Mutations in a minibinder designed against a bacterial integrase

The binder covered a helical surface of a bacterial integrase, where an exposed tryptophan lay among leucines and valines, bordered by loops bearing charged side chains. All structures were computed, and each reported change in binding came from a model's assessment of the predicted interface, not from an experiment.

Target sequence: MVDNSPSPPDNRPAREVVSLPPELRAERLAALRWALANGRPANVDALNVVLAVASFEAGINGHPPRRWTNHRVLTFLWSSAVEWCRQQRVELPDTMGETMWSYFDYLRATGGFAPRSAPLAELRRVLVEVGGVTTKGRRRHPRHGRTRWATLHPLTA

Starting binder sequence: DDDDDDDEDDEEEEEYYMKEFKKEIKKYAKFLKENGVKNVDDQIDYLEKQIKVNLKLYKNMSYKEIFKMFKKVIKILKEDILKKKKQ

Backbone model:
Amino acid sequence: MVDNSPSPPDNRPAREVVSLPPELRAERLAALRWALANGRPANVDALNVVLAVASFEAGINGHPPRRWTNHRVLTFLWSSAVEWCRQQRVELPDTMGETMWSYFDYLRATGGFAPRSAPLAELRRVLVEVGGVTTKGRRRHPRHGRTRWATLHPLTA
Amino acid sequence: DDDDDDDEDDEEEEEYYMKEFKKEIKKYAKFLKENGVKNVDDQIDYLEKQIKVNLKLYKNMSYKEIFKMFKKVIKILKEDILKKKKQ
């Protein structure tokens, strides 16, 4: 529906997701408080990415923000979160998987999962397989405490 | 000790998995062409960009873990295409 308006000459839209809508900011706070009260790790930056992407996808595709499936977890980790962080010029938190684990526990505990979400056990299994977490939902540490970034390759001479 | 050897192993691991990524991309491109997908080059270009970005941003995940995620993504994409052909 940009159709009836003359286009401004330099109107290349930037992504406009710096802050969450008020409802999702309230959910962020509730999830963080729940995680703290239940001894669960949760990182606010990681949760921001989860909620911002879910909000964006609801606006684009109509996906309910709280419907989580094995496919959605996988595509979130592989594509949506990565593209979000790249475009927003923020670092991808290394706590993403463990924060998603805690967020899913929060959703289960509060009845917040939308219909047709996968069972929590399946979501957890995906996070263990590709989300960098242990079977207890804690961030897996790199072998010897090193990351791939710290393993430098020779630059071209 | 084993810690000192990790740098050499990581370079070999990177080289190995970069070749494995390329092999899977070629297989996927062939799959797309065989199934009548029209925008194969665009999809492959995007997938290659996704691999690079994932490798840069998931600093604490190994090449093996990221490749494992990639293979699961490819499996899902293939399944979606095959479901459409049955329609």

In the starting model, binder helices 2 and 3 flanked target Trp78, and the loop joining them reached target Leu77, Val82, Leu92 and Asp94. Each candidate was made from, and compared with, the parent sequence, meaning the best binder up to that point. All mutations were in the binder.

Asp10Phe/Tyr58Phe was predicted to destabilize the complex severely. Asp10 had only grazed the target, whereas Tyr58, in the connecting loop, had rested against target Leu77, Val82 and Leu92 and hydrogen-bonded to the Leu77 backbone. Phenylalanine lacks the hydroxyl for that bond, a plausible cause, but the candidate had no reliable pose and the mutations were not separated.

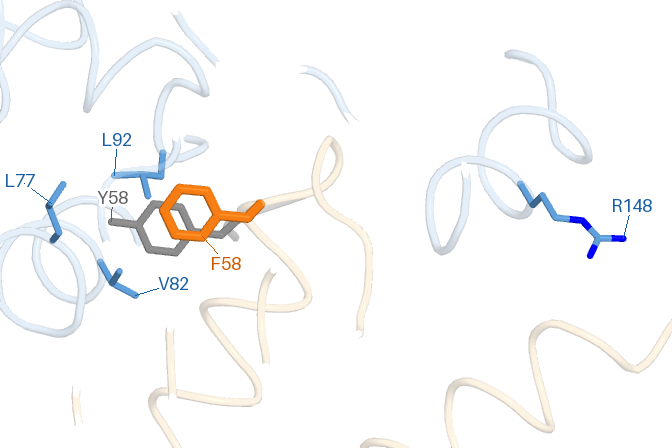
Tyr58Phe near target Leu77, Val82 and Leu92, with the old side chain in gray, the new one in orange and target residues in blue. The close-ups each come from a single predicted structure, whose polar contacts are dashed; the description keeps to bonds found in a majority of the models.

Asp3Phe/Phe70Pro was also predicted to be strongly destabilizing. Asp3, in the N-terminal tail, had made no consistent contact, while Phe70 in helix 3 had leaned on target Trp78. No dependable pose emerged, but proline would remove that aromatic contact and could disrupt the helix.

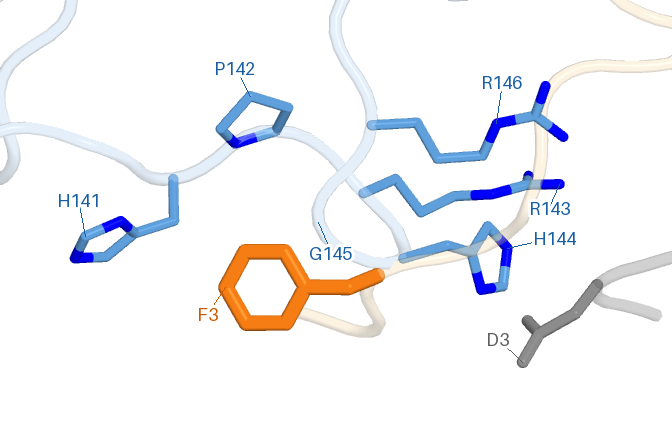
Asp3Phe, overlaid on the parent pose, near target His141, Pro142 and Arg143.

Leu57Met was predicted to stabilize the complex greatly. The leucine, in helix 2, had touched target Val82 and Leu92; methionine kept both and reached Cys85 and Arg86 as the pose shifted. Its longer, unbranched side chain probably fitted this largely nonpolar patch more closely. This candidate became the parent sequence.

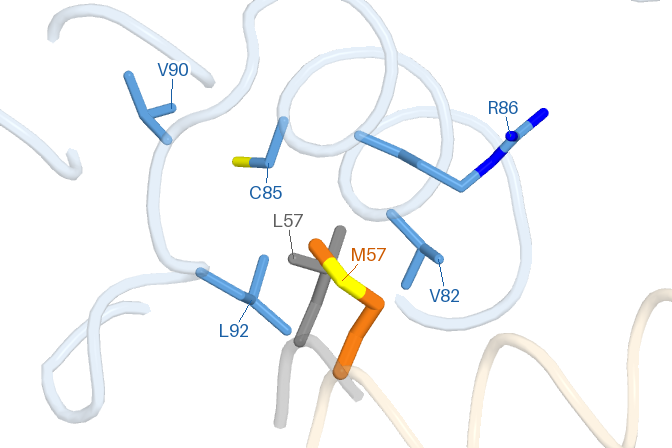
Leu57Met among target Val82, Cys85, Arg86 and Leu92.

A large predicted destabilization followed Asp5Lys/Tyr58Leu/Lys59Ile. Position 5 stayed clear of the target. Leu58 kept a main-chain bond to target Arg146 but lost the tyrosine's packing and its bond to Leu77. Ile59 touched target Asp94 but gave up a salt bridge to Glu91 and a backbone bond to Thr147. Either loop mutation could have been responsible.

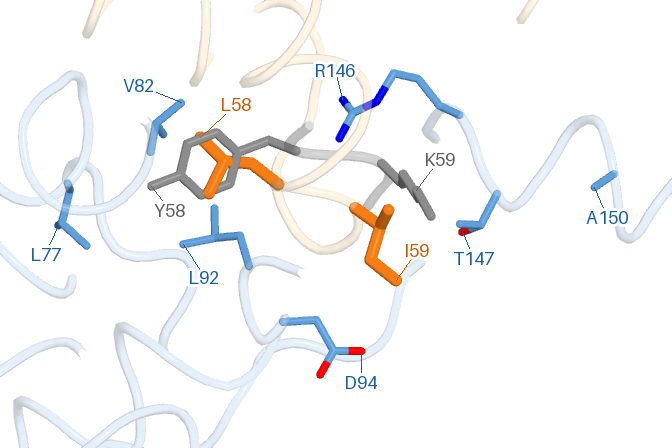
Tyr58Leu/Lys59Ile with target Leu77, Val82, Leu92, Asp94, Arg146 and Thr147.

Gln43Asp/Met61Leu was predicted to stabilize the complex and became the parent sequence. Position 43 in helix 2 made no lasting contact before or after, and loop position 61 kept its main-chain bond to target Arg146, so local contacts did not explain the gain. The binder did shift, bringing its Ile25 and Glu48 against target Leu155 and its Leu55 against target Trp149.

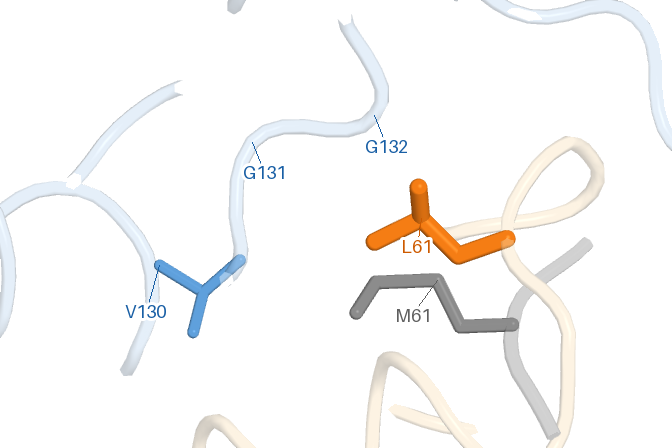
Met61Leu beside target Val130, Gly131 and Gly132.

Val53Asn/Asp80Glu left the predicted stability essentially unchanged and was not retained. Val53 in helix 2 had rested on target Val82, which asparagine only brushed, along with Glu83 and Arg86. Position 80 in helix 3 remained unengaged. The valine contact therefore seemed dispensable.

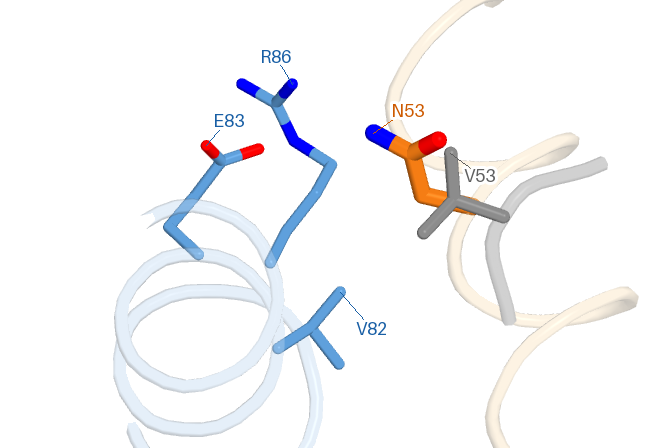
Val53Asn near target Val82, Glu83 and Arg86.

Asp3Glu/Met69Arg/Asp80Glu was predicted to destabilize the complex markedly. Met69 in helix 3 had nestled among target Leu77, Trp78 and Val130. Arginine bonded to the Val130 backbone but lost Leu77, and binder Gln50 lost its hydrogen bond to target Trp78. Glu3 made no stable contact, while Glu80 gained a hydrogen bond to target His71. Placing a charge in a hydrophobic site was the likeliest cost.

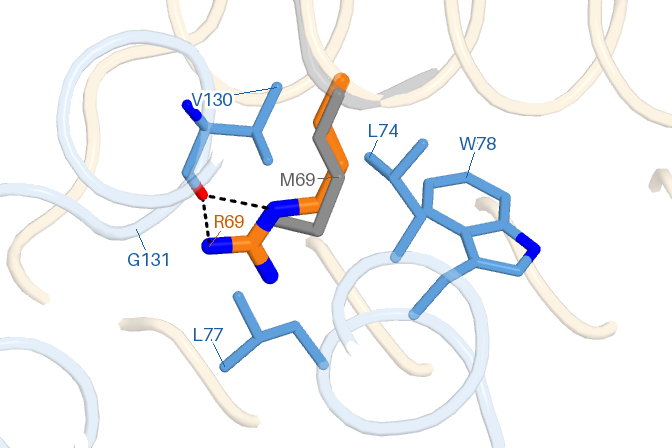
Met69Arg among target Leu74, Leu77, Trp78 and Val130.

Asn60Ser had no appreciable predicted effect on stability, and the parent was kept. Asparagine at this loop position had bonded to the backbone of target Asp94; serine stayed against the same residue and bonded to its side chain. Either small polar residue apparently sufficed.

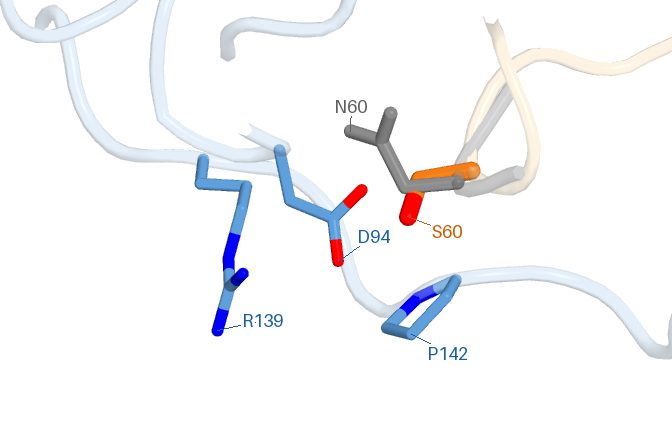
Asn60Ser near target Asp94, Arg139 and Pro142.

With Met57Tyr/Phe70Trp/Val73Met, the complex was predicted to be much less stable. Tyr57 kept target Arg86 and Leu92 and added Val82, Trp70 stayed on target Trp78, and Met73 in helix 3 extended from Trp78 to Leu74 and Thr75. Several binder contacts with target Leu155 disappeared. The larger side chains may have crowded the interface, though the contacts alone gave no clear explanation.

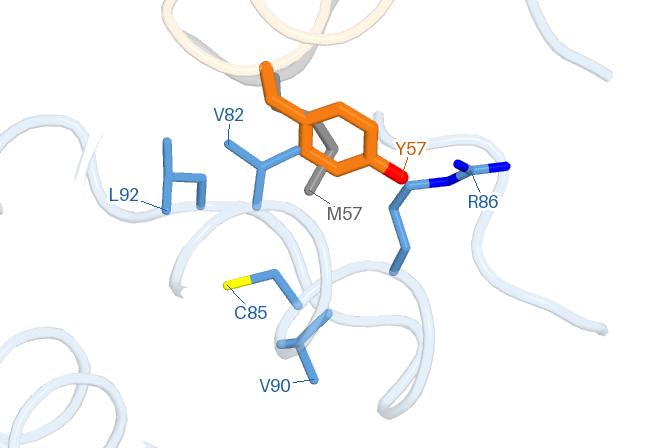
Met57Tyr among target Val82, Cys85, Arg86 and Leu92.

Glu14Arg/Phe21Tyr/Ile51Arg was predicted to destabilize the complex heavily. In helix 1, Glu14 had touched target Trp149 and bonded to its backbone, while arginine made no regular contact; position 21 remained off the interface. Ile51 in helix 2 had bridged target Trp78 and Leu155, but arginine scarcely reached Trp78 and the pose moved. The loss of either contact site may have contributed.

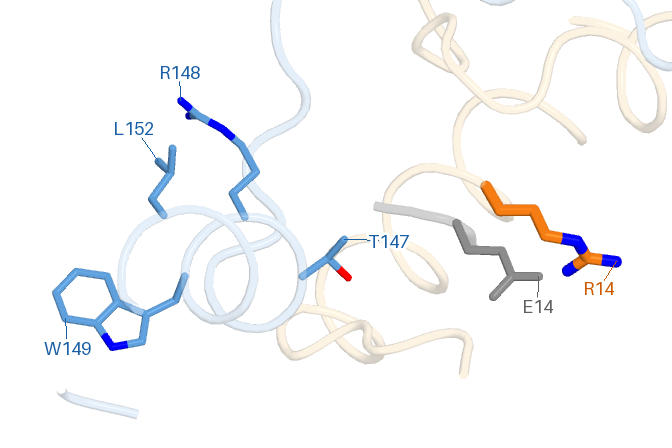
Glu14Arg near target Thr147, Arg148 and Trp149.

Tyr58Arg, on its own, was predicted to be severely destabilizing. Arginine preserved the hydrogen bond to the backbone of target Leu77 and the contact with Leu92, but no longer packed against Leu77 or Val82, and the binder shifted. A hydrogen-bond donor thus seemed insufficient here, at least on a flexible, charged side chain.

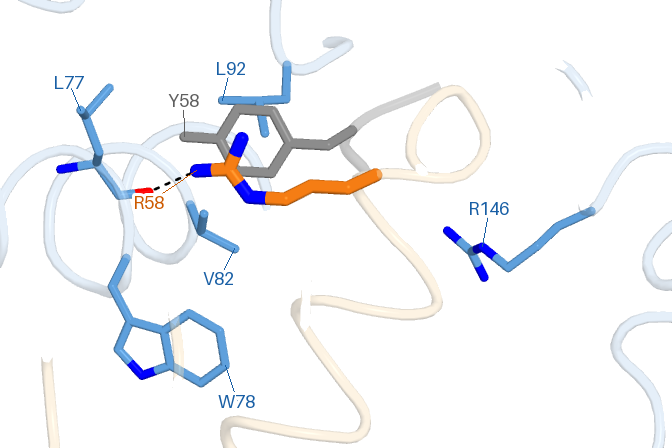
Tyr58Arg with target Leu77, Val82, Leu92 and Arg146.

Leu61Glu/Lys72Tyr was predicted to destabilize the complex. Glu61 kept the main-chain bond to target Arg146. Lys72 in helix 3 had lain along target Leu74, Glu129 and Val130; tyrosine kept these contacts and added Val126 but forfeited the salt bridge to Glu129. The shifted pose also put binder Lys68 near the like-charged target Arg140. Neither mutation could be singled out.

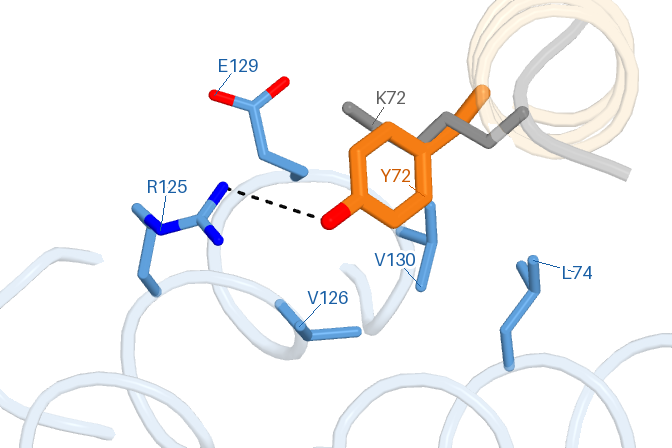
Lys72Tyr near target Leu74, Val126, Glu129 and Val130.

Predicted stability hardly moved with Lys72Ser/Val73Ile, which was not carried forward. Ser72 retained only target Leu74, while Ile73 added Leu74 and Thr75 to the valine's contact with Trp78. Either the Glu129 salt bridge mattered little or the added packing offset its loss. Contacts with target Leu155 vanished here too, so their loss alone was unlikely to explain the earlier declines.

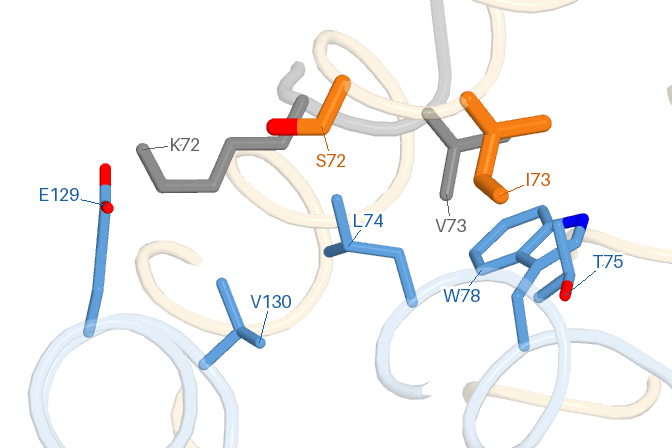
Lys72Ser/Val73Ile with target Leu74, Thr75, Trp78, Glu129 and Val130.

Phe21Leu/Tyr58Asp was predicted to destabilize the complex greatly. No trustworthy pose was obtained. Phe21 had not engaged the target, although it may have supported the binder's fold. Aspartate at position 58 would offer neither a ring for target Leu77 and Leu92 nor a side-chain donor for the Leu77 backbone.

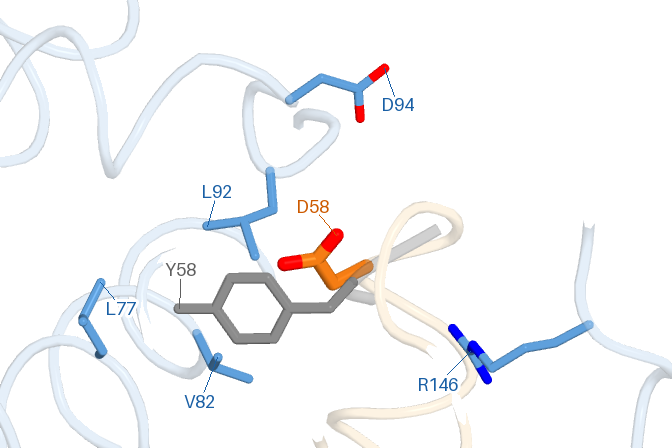
Tyr58Asp, overlaid on the parent pose, near target Leu77, Val82 and Leu92.

Leu61Arg was predicted to be roughly neutral, leaving the parent in place. The main-chain bond to target Arg146 gave way to a hydrogen bond with the backbone of target Val130, and binder Asn60 switched from the backbone to the side chain of target Asp94. These exchanges apparently balanced out.

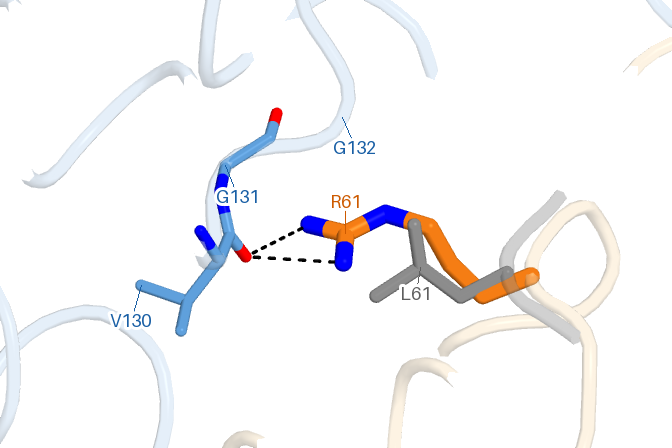
Leu61Arg near target Val130, Gly131 and Gly132, with the old binder overlaid on the new pose.

Asp3Glu/Tyr58His/Glu65Arg was predicted to stabilize the complex and became the parent sequence. His58 lost target Val82 but kept the packing against Leu77 and Leu92 and the bond to the Leu77 backbone, consistent with a preference for a ring bearing a donor. Its main-chain partner changed from target Arg146 to Arg148. Arg65 in helix 3 traded a salt bridge with target Arg140 for bonds to the Val128 and Glu129 backbones, despite the like charge now nearby. The tail also docked, with Glu3 meeting target Thr135 and Arg140, and Asp4 meeting Thr134 and Thr135. The gain could not be assigned to any one mutation.

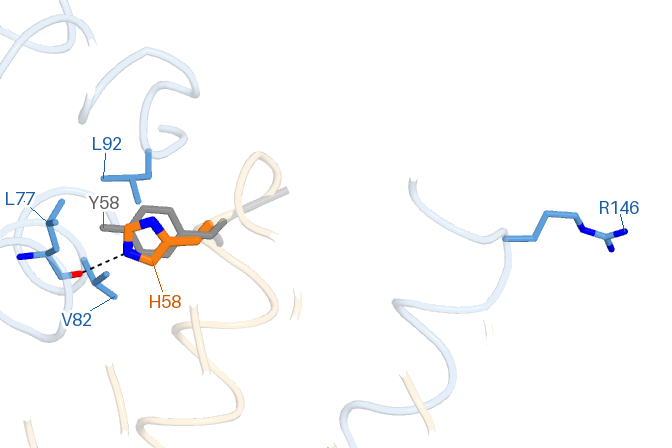
Tyr58His with target Leu77, Val82, Leu92 and Arg146.

Glu14Lys/Gln50Ser/Asn60Ser lowered the predicted stability of the complex. Position 14 lost only glancing contacts, and Ser60 bonded to the backbone of target Asp94 instead of Arg140. In helix 2, Ser50 still touched target Trp78 but lacked the glutamine's hydrogen bond to it, and binder Asp4 loosened from target Thr134 and Thr135. As Asn60Ser had been neutral in an earlier parent, the shorter residue at position 50 was a reasonable suspect.

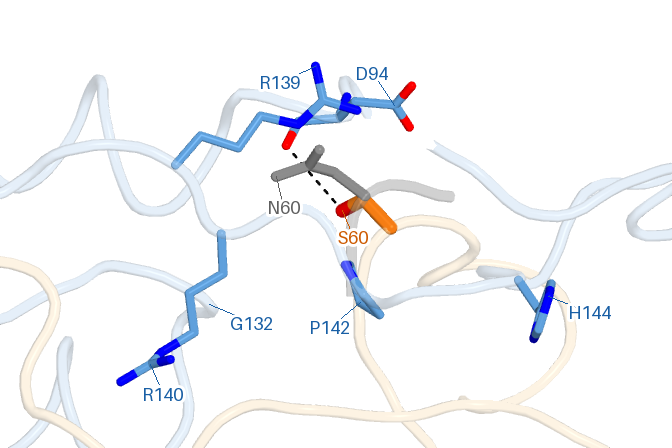
Asn60Ser near target Asp94, Arg140 and Pro142.

Glu14Arg/Met69Arg was predicted to destabilize the complex. Position 14 lost its faint contact with target Thr147 and Arg148. Arg69 again bonded to the backbone of target Val130, but left both Leu77 and Trp78, and tail contacts broke as the pose shifted. This again suggested that a polar bond could not replace the methionine's packing, although Met69Arg was never tested alone.

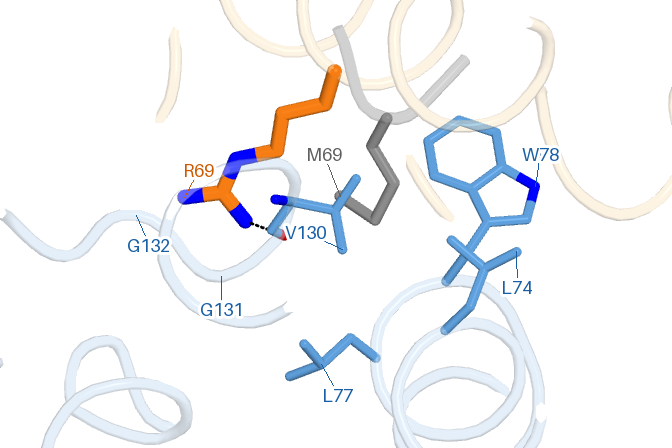
Met69Arg among target Leu77, Trp78, Val130 and Gly131.

The best design overall carried Asp3Glu/Gln43Asp/Leu57Met/Tyr58His/Met61Leu/Glu65Arg. It had a confidently modelled interface and was predicted to form a far more stable complex than the starting binder.

Final binder sequence: DDEDDDDEDDEEEEEYYMKEFKKEIKKYAKFLKENGVKNVDDDIDYLEKQIKVNLKMHKNLSYKRIFKMFKKVIKILKEDILKKKKQ

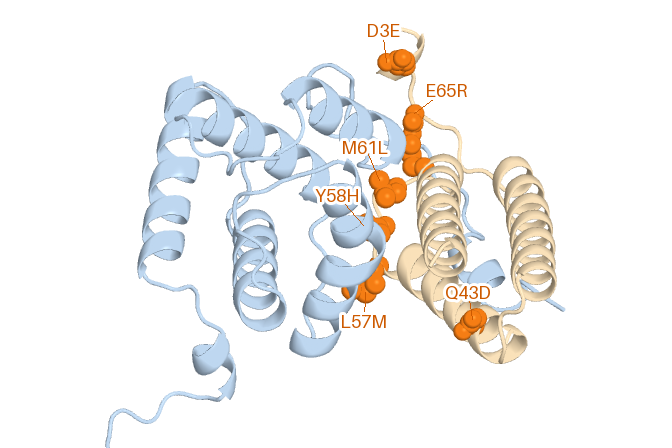
The whole final complex, with the target in pale blue, the binder in pale orange and side chains differing from the start as orange spheres.

Taken together, the predictions favored a binder that surrounded target Trp78 with nonpolar side chains at positions 51, 69, 70 and 73, supported by hydrogen bonds from Gln50 and Asn54. The clearest gain came from flexible methionine at binder position 57, against target Val82, Cys85, Arg86 and Leu92. Position 58 appeared to need a ring that both packed against target Leu77 and donated a hydrogen bond to its backbone, as tyrosine and histidine did. At the rim, the best model placed binder Arg65 against the target backbone at Val128 and Glu129, and the acidic tail along target Thr135, Arg143 and Arg148, while binder positions 53, 60, 61 and 72 tolerated some substitutions. The predictions argued against arginine at position 58 and, less directly because other mutations accompanied them, against phenylalanine, leucine or aspartate there, arginine at 51 or 69, proline at 70, and enlarging positions 57, 70 and 73 together.